The binder covers a largely hydrophobic patch on a DUF6998 domain-containing protein from Enterobacteriaceae. Strands form the middle of this surface, bordered by a helix and a more polar loop.

Target sequence: MSAREAYRQYREAVTACKGIFARGGNVTGDYGEHLVKQLYGGELLPNSHKSADVRLGDGTLLQVKTRVNKTQLGGIRSWDFDYLIGIQLNDDAEVMLAVRVPGDDANLLI

Starting minibinder, 85 residues: NNMSREEQLLMFVVMQMLGMLDGEDDDMDEDKKKKIKKKINKKYGSRAKRYLRLAIKLMKRLKDEMPKDAKKFIKKIKKMLKILD

Here is the predicted structure of the unmutated complex.
């Protein structure tokens, strides 16, 4: 398979994700936020929101960090949220590990 | 979720340590191992090994609830313990 054809197939898959769960950001991150909304409910916050990705019905703010086959969570711009949800996926998009950590504790330990 | 708050904090810390192995192949050279050891000792001190051993015990207790990848996590933890020796 040529590099052009491989890239074309990637673009088709990205387009399909946008019809289901993706919102124009990082597809892996959007998938993690989708999973968190399925598990906890609430509403997805705009990508422009500085500190949180999900707001629950009681006002609880969640930041979601999702990695594929990697364990180190990415950079956090603002710690103004109640819980960090860390999700590690495998190549089959299955959850290998998920942790929920109070934001203050996560900040202290990173 | 079948982990206590303290267990989730432990696994969070352990995930950050193991992240230093992210992107490394199975055949990591000795210079890279020494750099990782220095980083972990600077950040976590002598408690790094204790956290890693506790994480192995936790993963073994949760194996039936998380069977698919628990062995992968334990193997990675043991790899890090060898680097810290």

At the start, binder helix 1 sets Phe12 among the target's aliphatic side chains, while helix 4 lies against target Gln88, Met96 and Leu97. All structures and binding outcomes here are computed, not measured. Each mutant is compared with the running best, and only improvements carry forward.

## Mutant 1: K76Q

Binder Lys76, in helix 4, only grazes target Thr71. With K76Q, the binder's predicted hold on the target is essentially unchanged. Glutamine finds no steady partner, suggesting that this position contributes little.

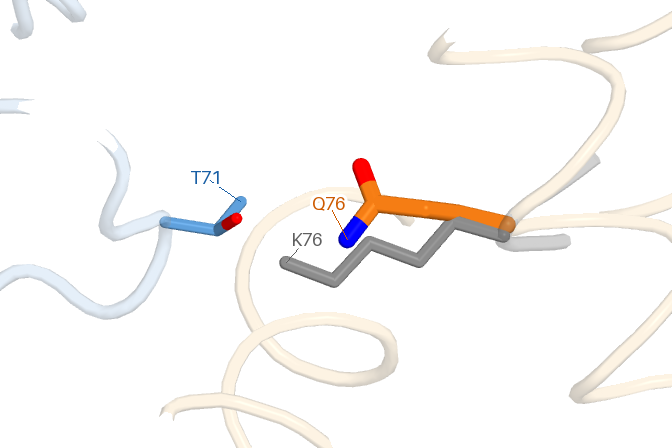
K76Q beside target Thr71, with the old side chain in gray, the new one in orange and the target in blue. Only one of the repeated predictions is pictured each time, with dashes for its possible hydrogen bonds; the discussion ignores those that don't recur across predictions.

## Mutant 2: F73Y

Binder Phe73, in helix 4, rests against target Gln88, Met96 and Leu97. Once F73Y is introduced, the modelled interaction strengthens. Tyrosine gives up Met96, keeps the other contacts and hydrogen-bonds to Gln88. Its hydroxyl probably suits this polar edge of the patch. The replacement is kept.

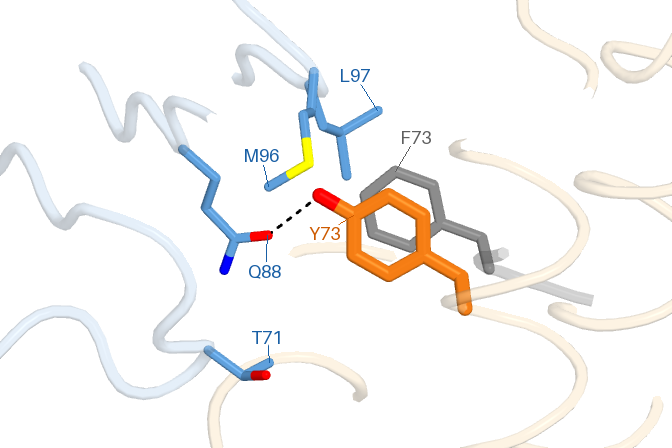
F73Y among target Thr71, Gln88, Met96 and Leu97.

## Mutant 3: K72W

The K72W variant is built from the running best, whose Lys72 in helix 4 just brushes target Met96. It is predicted to be a far stronger binder. Tryptophan lies against target Thr71, Gln88 and Met96, and its broad ring likely buries surface that a flexible lysine leaves exposed. It carries forward.

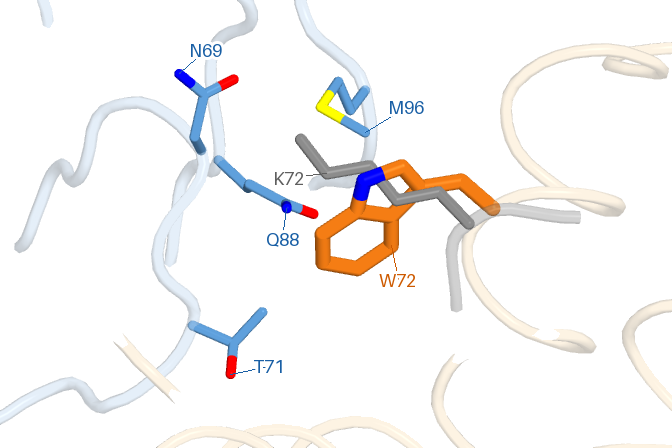
K72W with target Asn69, Thr71, Gln88 and Met96.

## Mutant 4: D22L

Here D22L is examined, in a binder loop where Asp22 touches target Lys70 and hydrogen-bonds to the backbone of Thr71 and Gln72. Predicted binding is diminished. Leucine makes no lasting contact, probably because a purely hydrophobic side chain is a poor match for this polar target loop.

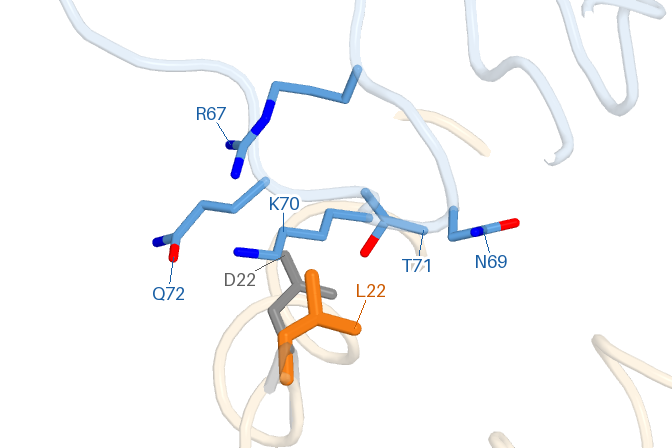
D22L near target Arg67, Lys70, Thr71 and Gln72.

## Mutant 5: N1V

The binder's terminal Asn1 hydrogen-bonds to the backbone of target Ala98. On this prediction, N1V would make binding little different. Valine loses the contact, but a bond from a presumably mobile chain end may be worth little.

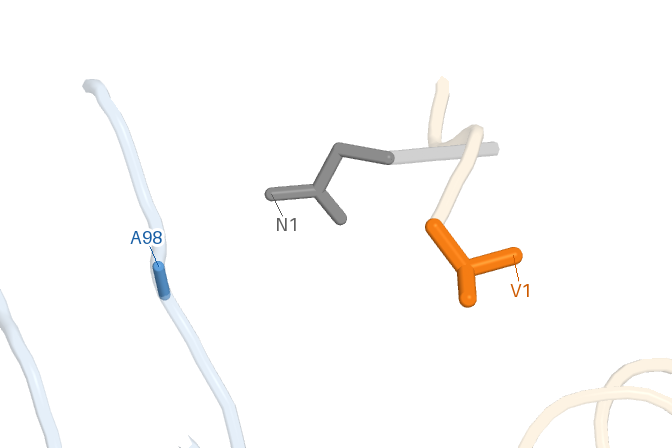
N1V next to target Ala98.

## Mutant 6: D69A

Binder Asp69, in helix 4, leans on target Met96. With D69A, the computed hold tightens. Alanine keeps that contact, plausibly without the cost of pressing a charge against a hydrophobic side chain. Elsewhere, binder Lys68 gains a salt bridge to target Glu94, while binder Arg5 loses its bridge to target Asp105. D69A joins the running best.

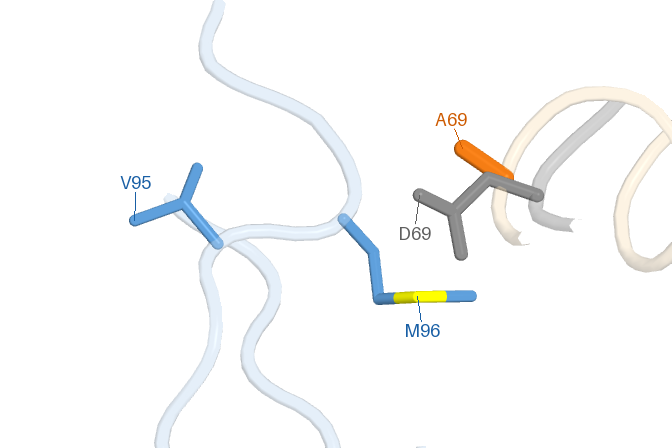
D69A beside target Val95 and Met96.

## Mutant 7: Y73F

Binder Tyr73 now contacts target Thr71, Gln88 and Leu97, with a hydrogen bond to Gln88. Once Y73F is introduced, the predicted interaction weakens. Phenylalanine touches the same residues but cannot form the bond, which supports a role for the hydroxyl.

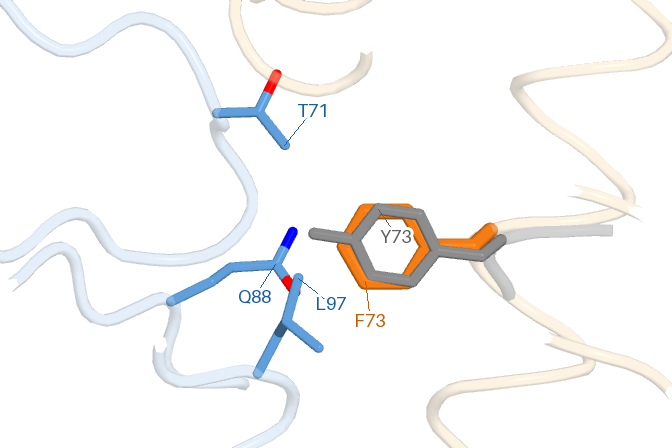
Y73F against target Thr71, Gln88 and Leu97.

## Mutant 8: K43V

Binder Lys43, in helix 2, hydrogen-bonds to the backbone of target Ile110. The K43V variant is modelled as neither stronger nor weaker. Valine loses touch with the target, though a new bond from binder Tyr44 to the backbone of target Leu109 may compensate.

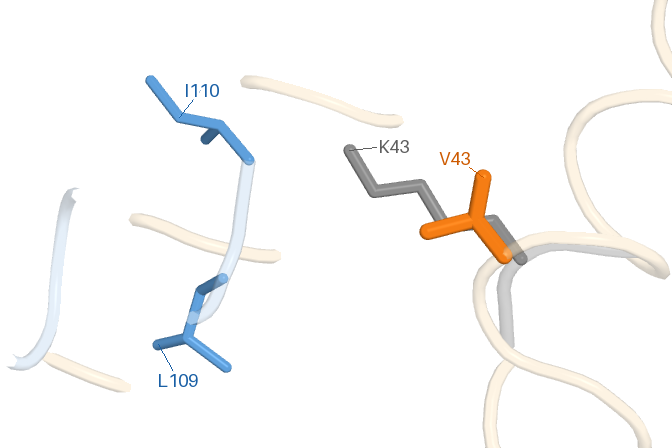
K43V near target Leu109 and Ile110.

## Mutant 9: Q8N

Here Q8N shortens binder Gln8 in helix 1, which contacts target Val99 and hydrogen-bonds to the backbone of Arg100. Expected binding is largely unaffected. Asparagine keeps the bond and rests against Arg100 instead, so the shorter amide seems sufficient.

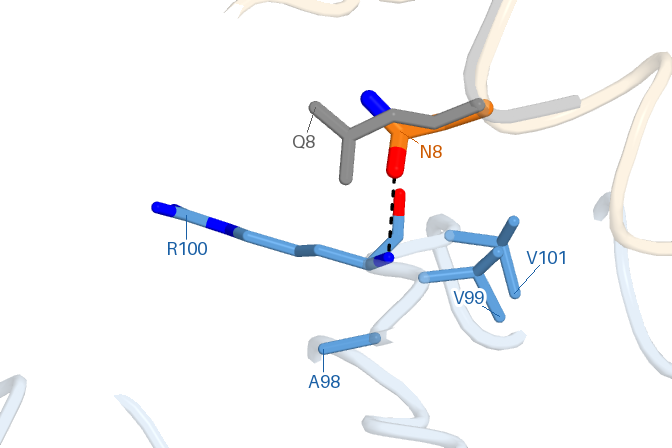
Q8N along target Ala98, Val99, Arg100 and Val101.

## Mutant 10: V13Y

Binder Val13, in helix 1, sits against target Leu109. By this prediction, V13Y would leave binding much the same. Tyrosine reaches only that same leucine, so the extra bulk apparently adds little.

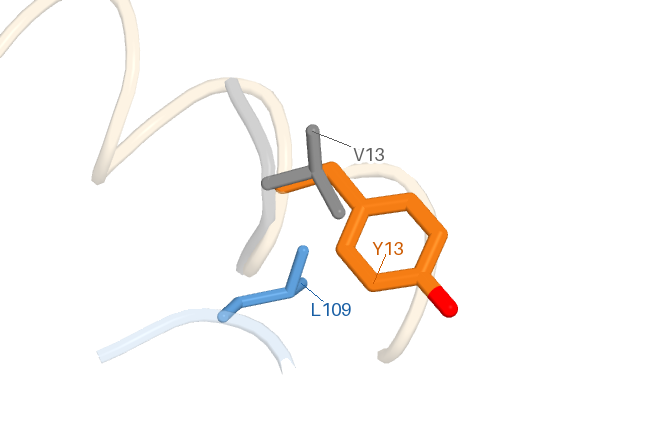
V13Y beside target Leu109.

## Mutant 11: Y73N

Binder Tyr73 spans target Thr71, Gln88 and Leu97 and hydrogen-bonds to Gln88. With Y73N, the predicted hold loosens sharply. Asparagine trades all of this for a bond to the backbone of target Met96. The drop exceeds that with phenylalanine, implying that the ring matters as well as the hydroxyl.

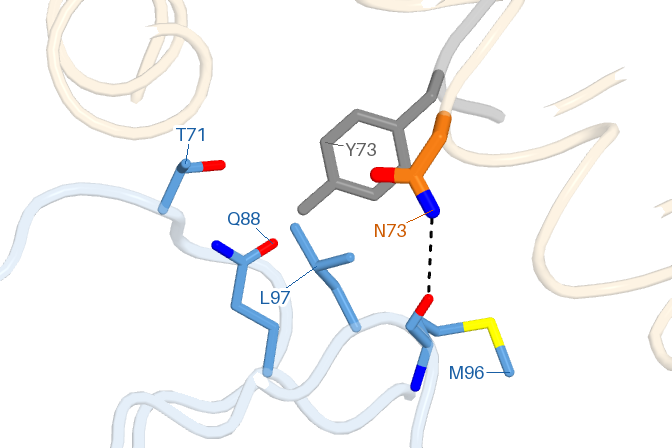
Y73N among target Thr71, Gln88, Met96 and Leu97.

## Mutant 12: K68E

Binder Lys68, in helix 4, forms a salt bridge with target Glu94. Once K68E is introduced, the computed interaction persists at about the same strength. Glutamate puts a like charge near Glu94, but also hydrogen-bonds to target Asn90 and touches Met96. These effects may cancel, or the bridge may matter little.

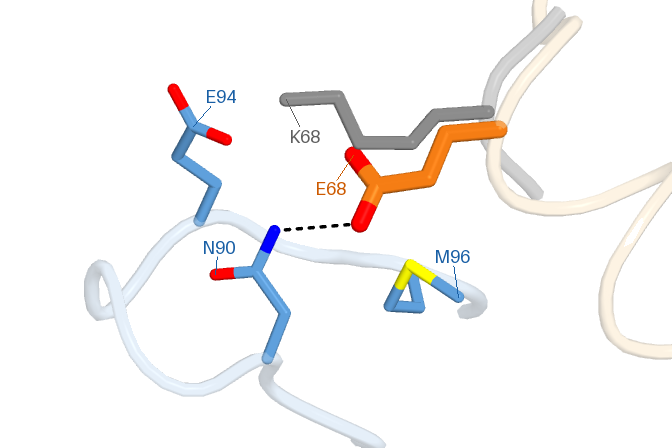
K68E with target Asn90, Glu94 and Met96.

## Mutant 13: M11L

Binder Met11, in helix 1, meets target Leu97. The M11L variant is predicted to bind about as well as the running best. Leucine preserves the contact, so either hydrophobic side chain appears to serve.

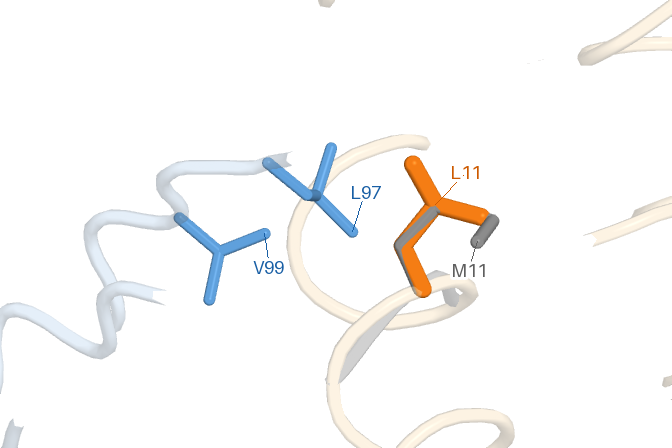
M11L near target Leu97 and Val99.

## Mutant 14: Q8M

Here Q8M removes the amide of binder Gln8, a residue that touches target Val99 and bonds to the Arg100 backbone. Modelled binding is essentially unaffected. Methionine lies against both residues without the hydrogen bond, suggesting that packing can stand in for it.

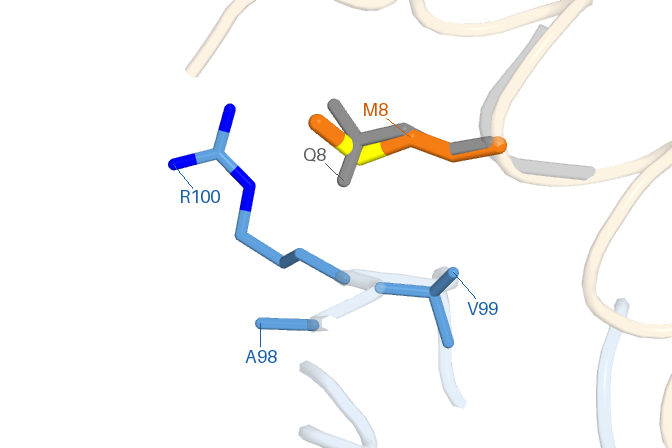
Q8M along target Ala98, Val99 and Arg100.

## Mutant 15: D22H

Binder Asp22 engages target Lys70 and the backbone of Thr71 and Gln72. On this prediction, D22H would make no real difference to binding. Histidine loses the backbone bonds but, unlike leucine, stays against Lys70. A polar residue that remains on this loop may be enough.

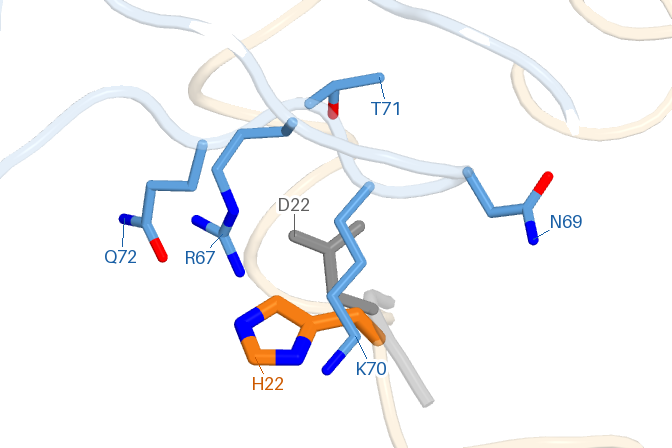
D22H beside target Arg67, Lys70, Thr71 and Gln72.

## Mutant 16: E24D

Glu24, in a binder loop, has no persistent partner on the target. With E24D, the expected hold stays about the same. Aspartate has no partner either, consistent with a position outside the interface.

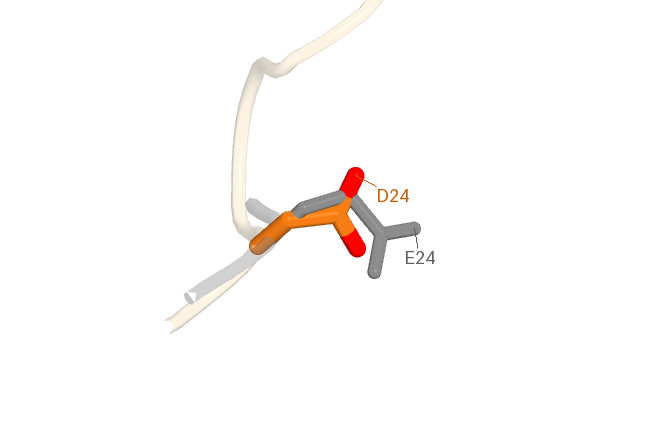
E24D, with no target residue close enough to draw.

## Mutant 17: W72K

Binder Trp72 covers target Thr71, Gln88 and Met96. Once W72K is introduced, the modelled interaction weakens greatly. Lysine retains only Met96, and new contacts elsewhere with target Leu109 and Ile110 do not make up the loss. This again points to the value of the large ring.

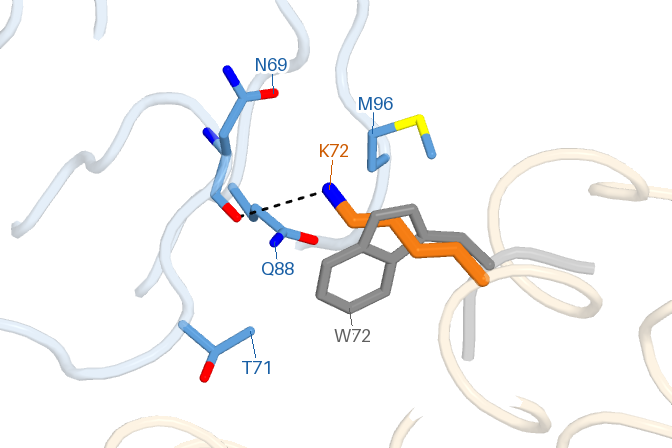
W72K with target Asn69, Thr71, Gln88 and Met96.

## Mutant 18: D22E

The D22E variant lengthens binder Asp22, which contacts target Lys70 and the backbone of Thr71 and Gln72. It is computed to be neither stronger nor weaker. Glutamate keeps these contacts and adds a salt bridge to target Arg67, whose benefit may be offset by the cost of ordering a longer side chain.

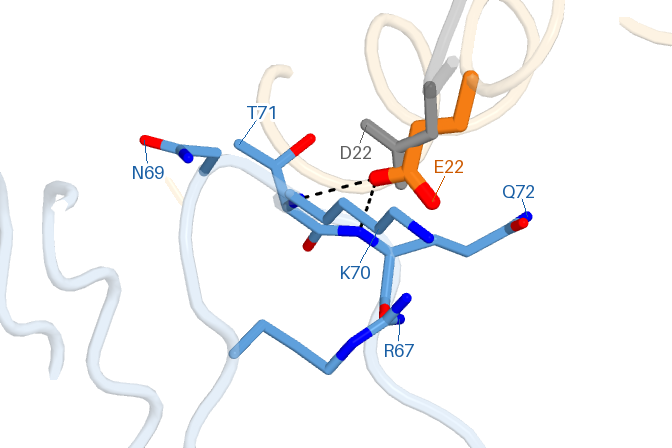
D22E among target Arg67, Lys70, Thr71 and Gln72.

## Mutant 19: M15T

Here M15T is examined in helix 1, where binder Met15 nestles against target Thr71, Leu97 and Val99 and bonds to Thr71 through its backbone. Predicted binding is diminished. Threonine keeps the Thr71 interactions but loses Leu97 and Val99, probably because it is too short to reach them.

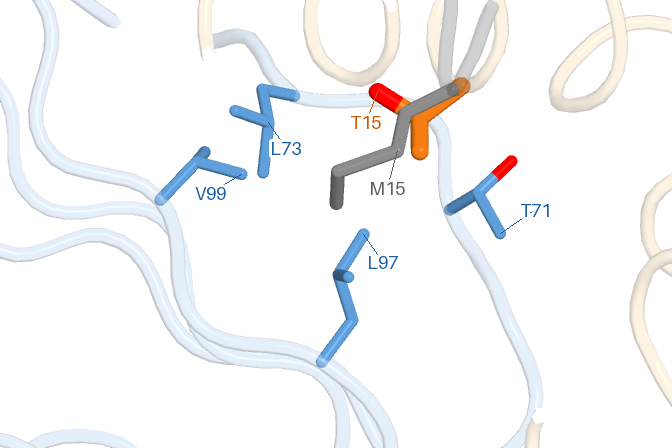
M15T with target Thr71, Leu73, Leu97 and Val99.

## What this target wants

The best design of the series carries D69A, K72W and F73Y. It is predicted to bind far more strongly than the start, with a confidently modelled interface.

Final sequence: NNMSREEQLLMFVVMQMLGMLDGEDDDMDEDKKKKIKKKINKKYGSRAKRYLRLAIKLMKRLKDEMPKAAKWYIKKIKKMLKILD

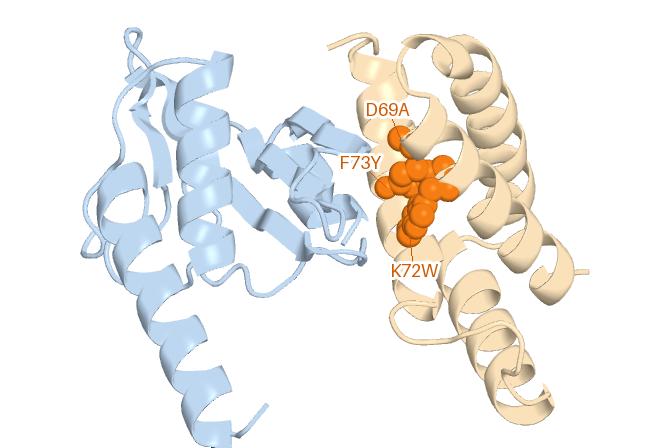
The final complex, with the target in pale blue, the binder in pale orange and side chains that differ from the start as orange spheres.

On binder helix 4, the predictions favor tryptophan at 72 over target Thr71, Gln88 and Met96, tyrosine at 73 for both its ring and its bond to target Gln88, and small, uncharged alanine at 69 against target Met96.

On binder helix 1, they favor a long hydrophobic side chain at 15 that reaches target Leu97 and Val99. Binder Phe12 looks like an anchor among target Leu73, Leu84, Val101 and their neighbors, though no mutant tests it. Binder loop position 22 accepts aspartate, glutamate or histidine.

The replacements tried at binder positions 1, 8, 11, 13, 24, 43, 68 and 76 hardly move predicted binding, even when a hydrogen bond or salt bridge disappears. What the predictions disfavor is losing the ring at 72 or 73, dropping the hydroxyl at 73, shortening 15 to threonine, or placing leucine at 22 beside the target's polar loop.